The target is a bacterial regulatory protein of the LuxR family, from Enterobacteriaceae: MLKIKNDYFTLSVDLSSGRLTRKEKEIIRLLLAGYDAMTVSILTERSVKTVSTQKLSAYKKLGVKSDLTLFPVLIKRWGMQVSCHTQPLISGRPADAGSDLTHESGQ

The starting binder is a nanobody, numbered sequentially along its chain: QVQLQESGGGLVQAGGSLRLSCAASGRTSDLYIMGWFRQAPGKEREFVATVLISNGATVYADFVKGRFTLSRDNAKNMVYLQMNSLKPEDTAVYYCGALNKDYLRPSIRGLDYWGQGTQVTVSS

The two are predicted to dock like this:
């Protein structure tokens, strides 16, 4: 069971039937957390080429054809569940938060 | 420049618990990732747990298996590692590490900042 938790939600998915190697599973876990391949390379001390090869091998086993379809495939084919942690404040009206669908930390 | 200071290591019996702390100081507004790494004698350093600062996403190495919990206090620039059900194989020097958002660096060779490490020893 892979679990990814952030401030807003928890992702949970069982990928055991995909027969991922330990290293492939680690890469999928990091990608689901939002880490890019270069950061995965740094954290795991593997070359970017090795990370890319392991990612593509994992994708093939999962039926994922591109980075953009990773989440949809995990949700639809693998039953990935999303548990939300935060509820909107009724009086706090974070309406602008909903109209700003992109959030950058660079401010 | 960011400085990282670990604390909380020590000697504990198998099955016991320890809580490691890492305080970040200096120019911390550009931090992208903070986390914990460990190195046992004669082994390569390995990732234990990291958090993505922007959204709090936490990731654990597979060997953790639910025994460790990473948490943080953003107001104090603190990251914690609660280590439960410790085993002798968890014996290592534990390092806090951090990575900046590197908009100008053309290549990356590891994390930007490291603490000095804190020894964790688990006796059987």

The site combines a strand and loop, from Lys5 to Tyr8, with a largely helical surface running from Arg29 through Ala33 and Tyr35 to Ile42 and Leu43. The binder's CDR2 meets the strand and the region around Tyr35, CDR1 touches Tyr35 and Thr39, and CDR3 covers Ile42. All structures here are modeled, so every effect on binding is a prediction, not a measurement.

## Mutant 1: positions 108 and 110

In CDR3, isoleucine 108 goes to tyrosine and glycine 110 to threonine. Ile108 rests on the target's Ile42, which Gly110 only grazes. Predicted affinity is higher, and the mutant becomes the current lead. Both new residues merely brush Ile42, so the contacts do not explain the gain.

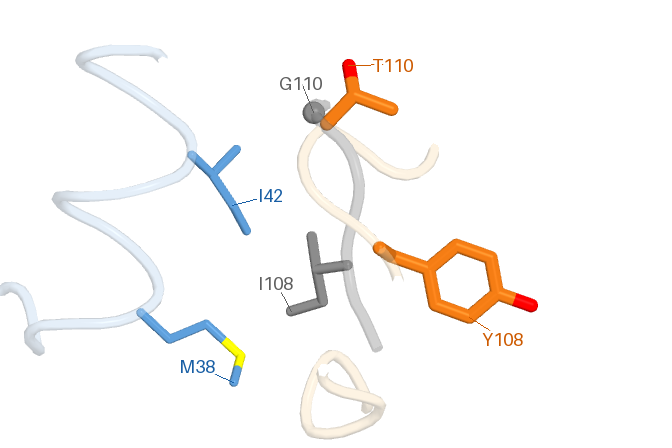
Tyr108 and Thr110 near Met38 and Ile42, with old side chains gray, new ones orange and target residues blue. Here and below, any dashes link polar atoms that lie close in one sampled model; the description keeps to bonds found in a majority of the models.

## Mutant 2: positions 57 and 99

Alanine 57 to leucine in CDR2 accompanies leucine 99 to tyrosine in CDR3. The original residues lie against the target's Ala33 and Ile42, respectively. The result is a large predicted loss, with no reliable binding pose. Both side chains grow, and either might crowd its partner.

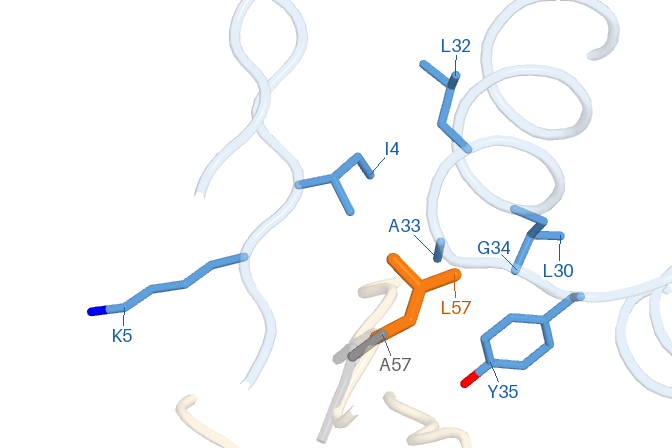
Leu57, laid onto the earlier pose, near the target's Lys5 and Ala33.

## Mutant 3: positions 32 and 57

Tyrosine 32, a CDR1 residue touching the target's Thr39, changes to phenylalanine, and alanine 57, beside Ala33, to isoleucine. This mutant comes out behind in the prediction, and its placement is uncertain. The missing hydroxyl could matter, but extra bulk at 57 is the recurring feature.

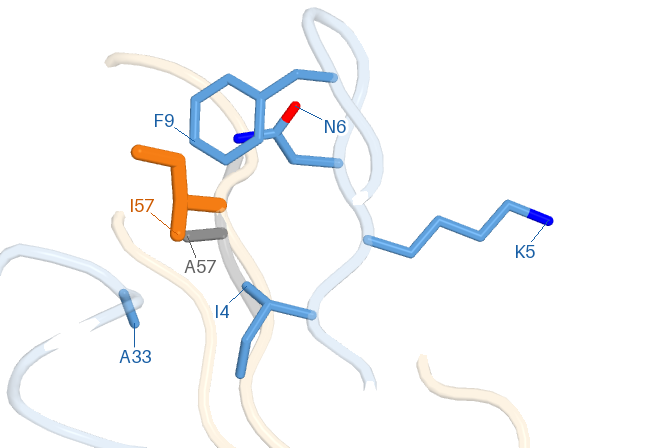
Ile57 with the target's Ile4, Asn6 and Ala33.

## Mutant 4: positions 32 and 50

The substitutions are tyrosine 32 to threonine and threonine 50 to lysine. Tyr32 contacts the target's Thr39, while Thr50 of CDR2 hydrogen-bonds to Tyr35 and sits against it and Leu43. Predicted affinity is much lower, and no convincing complex emerges. A long, charged lysine probably suits this hydrophobic patch poorly, though losing the ring at 32 may contribute.

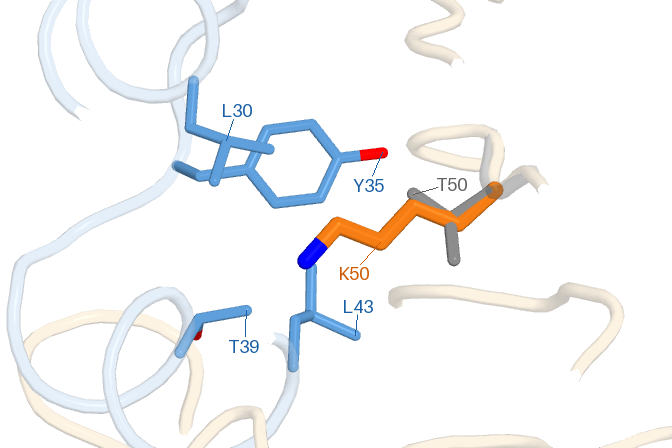
Lys50, placed on the earlier pose, near the target's Tyr35 and Leu43.

## Mutant 5: positions 99 and 104

Within CDR3, leucine 99 becomes proline and leucine 104 aspartate. Leu99 covers the target's Ile42, whereas Leu104 has no lasting partner. A predicted loss follows. Neither new residue holds a contact, binder Thr50 and Leu111 leave Leu43 and Ile42, and framework Arg45 loses its salt bridge to the target's Glu45. Proline may both remove hydrophobic cover and reshape the loop.

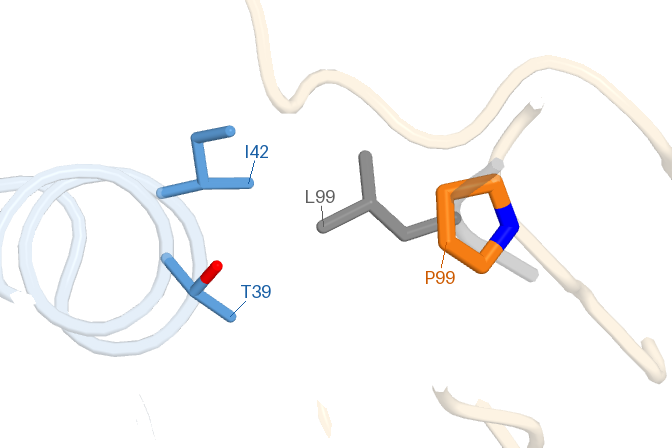
Pro99 with the target's Thr39 and Ile42.

## Mutant 6: positions 50 and 57

Threonine 50 to tyrosine is paired with alanine 57 to aspartate, replacing residues that touch the target's Tyr35 and Leu43, and its Ala33, respectively. The mutant falls far behind in the prediction and finds no dependable pose. The ring may be too large for its space, and a carboxylate may be costly to bury against alanine.

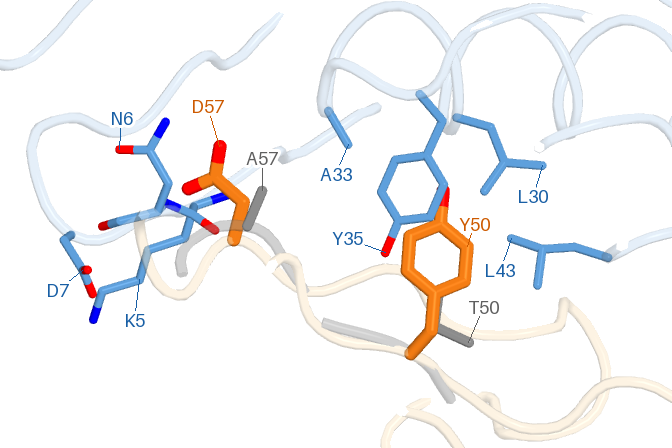
Tyr50 and Asp57, overlaid on the earlier pose, near the target's Ala33, Tyr35 and Leu43.

## Mutant 7: positions 56 and 110

Glycine 56 of CDR2, which skims the target's Lys5 to Asp7, becomes arginine, and threonine 110, brushing Ile42, becomes valine. Predicted affinity is lower. Arg56 forms a salt bridge with Asp7, but framework Arg72 loses its own, and binder Tyr32 and Leu52 slip from Thr39 and Gly34. Val110 stays peripheral. The new ion pair appears simply to displace an existing one.

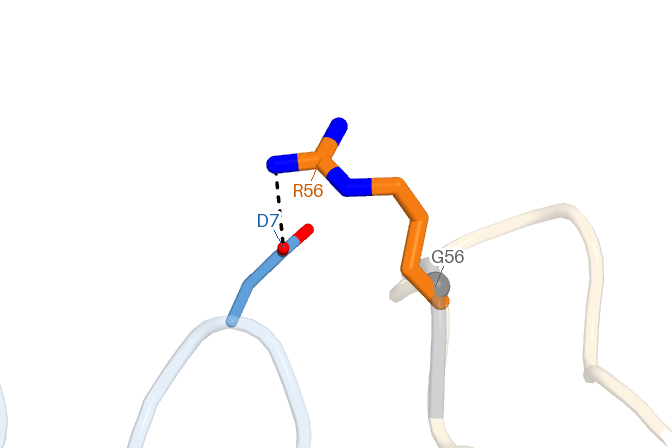
Arg56 and the target's Asp7, with the old binder laid onto the new pose.

## Mutant 8: positions 55 and 99

Asparagine 55 to arginine comes with leucine 99 to asparagine. Asn55 in CDR2 makes a backbone hydrogen bond with the target's Asp7 and leans on Tyr8, while Leu99 covers Ile42. The predicted loss is large, and the pose is unresolved. Arginine may disturb the CDR2 turn, and polar asparagine is a poor partner for isoleucine.

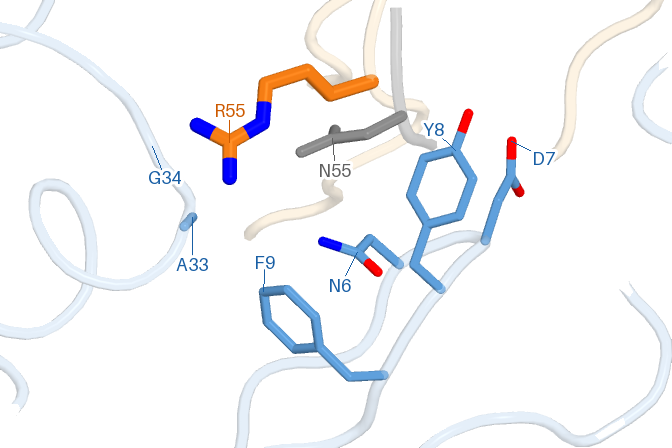
Arg55 beside the target's Asn6, Asp7 and Tyr8.

## Mutant 9: positions 33 and 57

In CDR1, isoleucine 33, lying on the target's Tyr35 and Thr39, changes to phenylalanine. Alanine 57, against Ala33, changes to methionine. Predicted affinity is far lower, without a trustworthy pose. Even a flexible side chain may be too much at 57, although the phenylalanine is not tested alone.

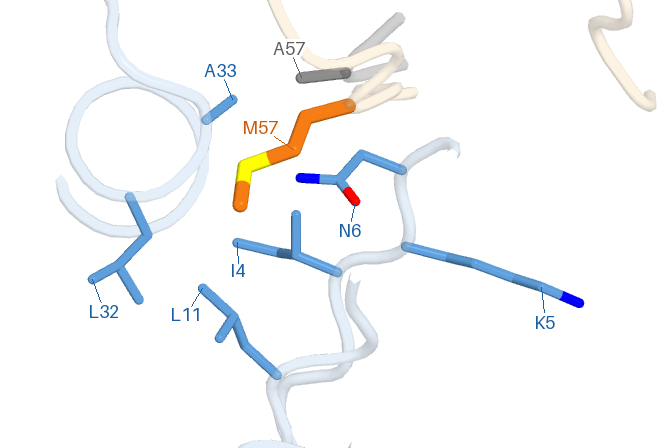
Met57 among the target's Ile4, Asn6 and Ala33.

## Mutant 10: positions 57 and 110

Alanine 57, facing the target's Ala33, goes to valine, and threonine 110, at the edge of Ile42, back to glycine. The prediction puts this mutant far behind, with no settled orientation. Because the starting binder docks with Gly110, the modest enlargement at 57 is the likelier cause.

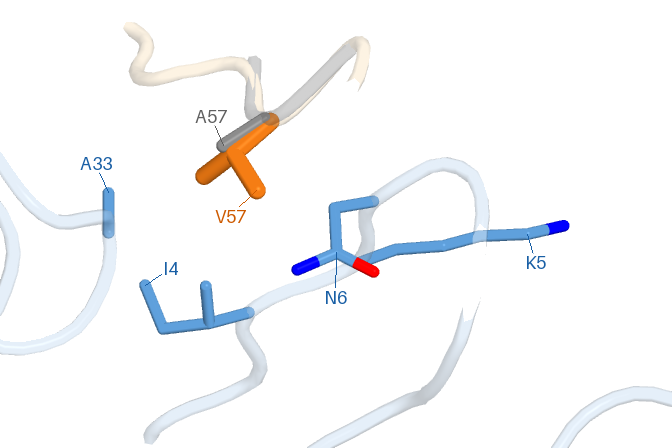
Val57, set on the earlier pose, near the target's Lys5 and Ala33.

## Mutant 11: positions 56 and 110

Glycine 56 to methionine and threonine 110 to isoleucine replace light contacts with the target's Lys5 to Asp7 and with Ile42. The outcome is a predicted loss. Met56 settles on Asp7, binder Asn55 gains contact with Asn6, and Ile110 still only grazes Ile42. Again the Arg72 salt bridge and Tyr32's contact with Thr39 disappear, suggesting that a long side chain at 56 obstructs Asp7.

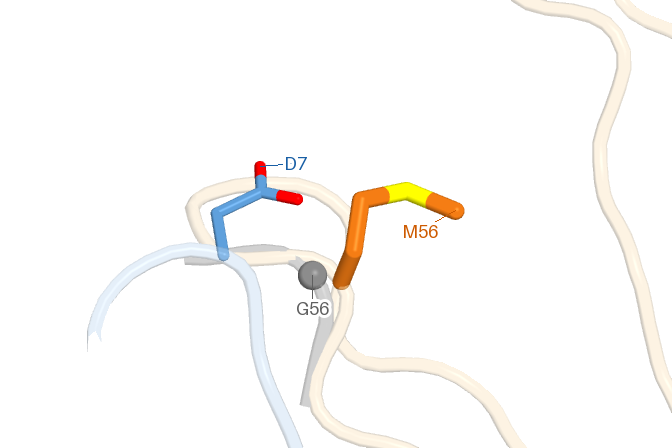
Met56 next to the target's Asp7.

## Mutant 12: positions 33 and 52

Isoleucine 33 becomes valine, and leucine 52 in CDR2 becomes arginine. Both originals touch the target's Tyr35, with Ile33 also reaching Thr39 and Leu52 reaching Gly34. The mutant comes out ahead in the prediction and is now the current lead.

Arg52 hydrogen-bonds to the backbone of Gly34 and, through its own backbone, to Tyr35, which it also lies against. Val33 keeps only Tyr35. Binder Tyr32 gains contact with that ring as Thr50 releases it, and framework Asp62 closes on the target's Arg29. Arginine plausibly fits because its aliphatic stem preserves packing while its tip satisfies a backbone carbonyl, though valine may share the credit.

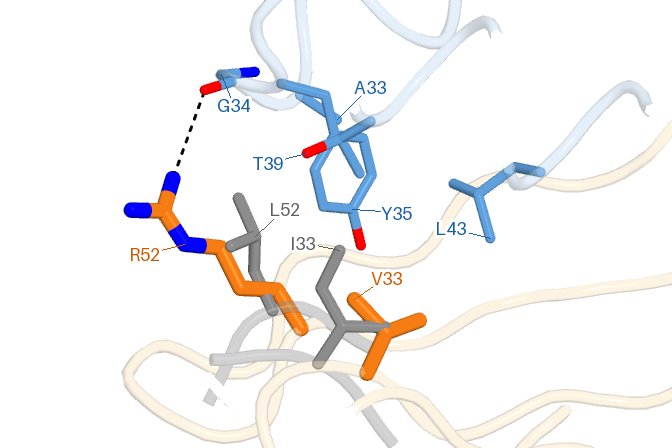
Arg52 and Val33 around the target's Gly34, Tyr35 and Thr39.

## Mutant 13: positions 51 and 52

In CDR2, valine 51, marginally touching the target's Tyr35, goes to isoleucine, and arginine 52, bonded to Gly34 and Tyr35, to phenylalanine. A large predicted loss results. Ile51 remains marginal, and Phe52 keeps the Tyr35 interactions but cannot bond to Gly34. Binder Tyr32 leaves Tyr35, while Thr50 regains its hydrogen bond there and Asn55 meets Asn6 and Tyr8. These additions apparently cannot replace arginine's polar tip.

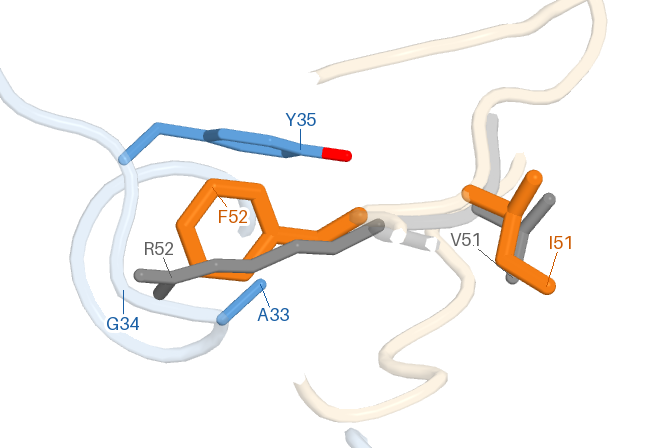
Phe52 and Ile51 with the target's Ala33, Gly34 and Tyr35.

## Mutant 14: positions 109 and 111

Arginine 109 and leucine 111 in CDR3 both change to methionine. Arg109 touches the target's Ser47, and Leu111 brushes Ile42 and Leu43. Predicted affinity is much lower, and no credible pose remains. Such light contacts hardly explain this, so the residues may also support the loop's shape.

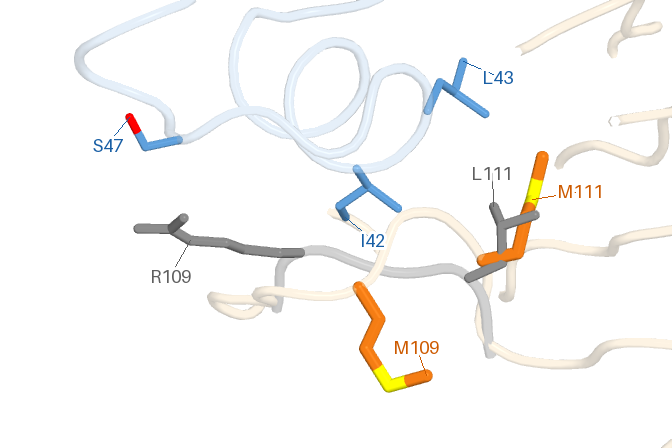
Met109 and Met111, laid onto the earlier pose, near the target's Ile42, Leu43 and Ser47.

## Mutant 15: positions 33 and 108

Valine 33, against the target's Tyr35, becomes phenylalanine, and tyrosine 108, grazing Ile42, becomes glycine. This mutant trails the current lead in the prediction. Phe33 spreads across Tyr35, Thr39 and Leu43, Gly108 remains peripheral, and binder Asp62 loses its packing against Arg29. The ring can evidently be accommodated, but it may shift the binder, or glycine may loosen CDR3.

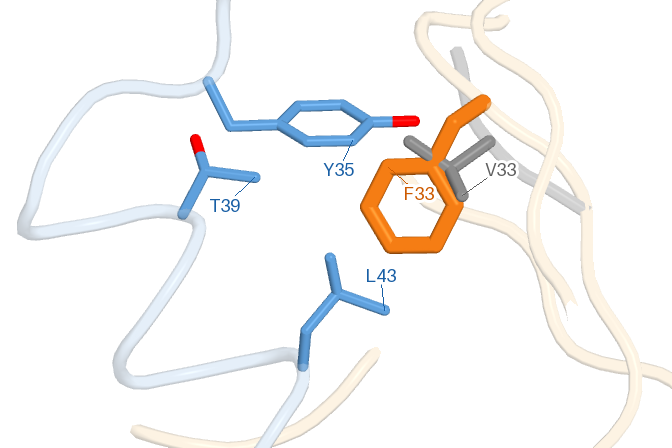
Phe33 with the target's Tyr35, Thr39 and Leu43.

## Mutant 16: positions 102 and 106

Aspartate 102 and proline 106, CDR3 residues without a lasting target contact, each change to serine. There is a predicted gain, and the mutant takes over as the current lead. Neither serine engages the target, but framework Phe47 now meets Thr44, and Asp62 forms a salt bridge with Arg22. The benefit is presumably indirect, perhaps through altered loop conformation.

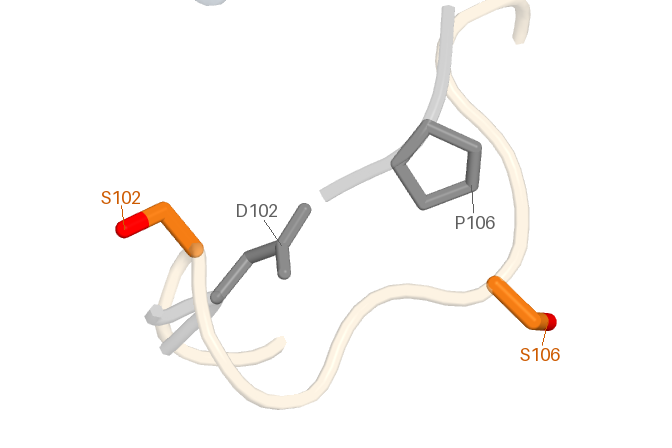
Ser102 and Ser106, with the old binder laid onto the new pose and no target residue close enough to draw.

## Mutant 17: positions 54 and 57

In CDR2, serine 54, which has no stable partner, goes to aspartate, and alanine 57, on the target's Ala33, to glutamate. Predicted affinity is far lower. Asp54 stays unengaged, while Glu57 touches Ile4, Asn6 and Ala33 and hydrogen-bonds to Asn6. However, binder Arg52 loses its bonds to Gly34 and Tyr35, and Phe47 leaves Thr44. Making room for glutamate seems to displace more valuable contacts.

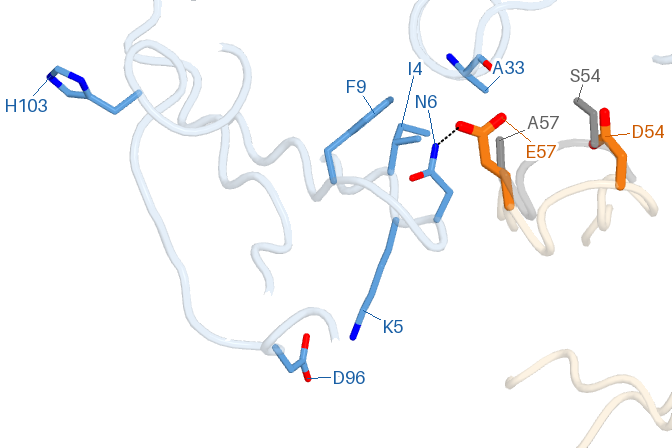
Glu57 and Asp54 near the target's Ile4, Asn6 and Ala33.

## The final design and the target's preferences

The best design is mutant 16, which carries Val33, Arg52, Ser102, Ser106, Tyr108 and Thr110. Its interface is modeled with confidence, and its predicted affinity is much higher than the starting binder's.

Final sequence: QVQLQESGGGLVQAGGSLRLSCAASGRTSDLYVMGWFRQAPGKEREFVATVRISNGATVYADFVKGRFTLSRDNAKNMVYLQMNSLKPEDTAVYYCGALNKSYLRSSYRTLDYWGQGTQVTVSS

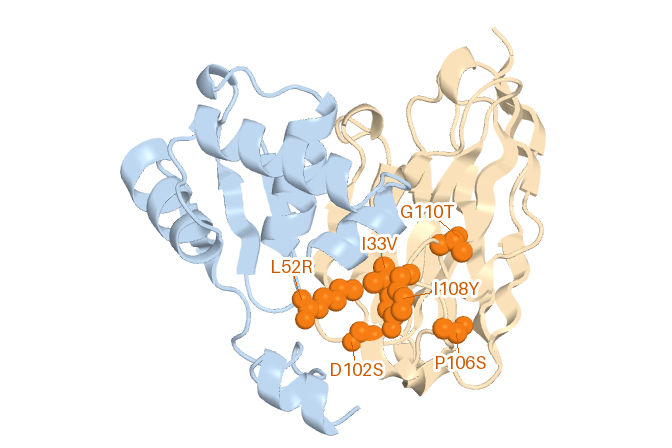
The final complex, with the target pale blue, the binder pale orange and side chains that differ from the start as orange spheres.

The predictions favor a CDR2 that fits closely against the target's backbone. Binder Asn55 and Thr58 make backbone hydrogen bonds with Asp7 and Lys5, and Arg52 bonds to the carbonyls of Ala33 and Gly34. Small residues suit this region: glycine at 56, and especially alanine at 57, where every larger replacement accompanies a predicted loss.

Hydrophobic side chains carry the neighboring surface. Binder Tyr32 and Val33 cover the target's Tyr35, Val59 meets Arg29 and Leu30, Leu99 and Leu111 cover Ile42, and framework Phe37 and Phe47 reach Leu43 and Thr44. The framework also supplies complementary charges, pairing Arg72 with the target's Asp7, Arg45 with Glu45, and Asp62 with Arg22, Lys25 and Arg29.

Since substitutions come in pairs, individual preferences remain inferences. The predictions nonetheless argue against bulk at 50, 56 and 57, against replacing Arg52 with an aromatic ring, against giving up Leu99 or the Arg109 and Leu111 pair, and against adding a contact that displaces an established hydrogen bond or salt bridge.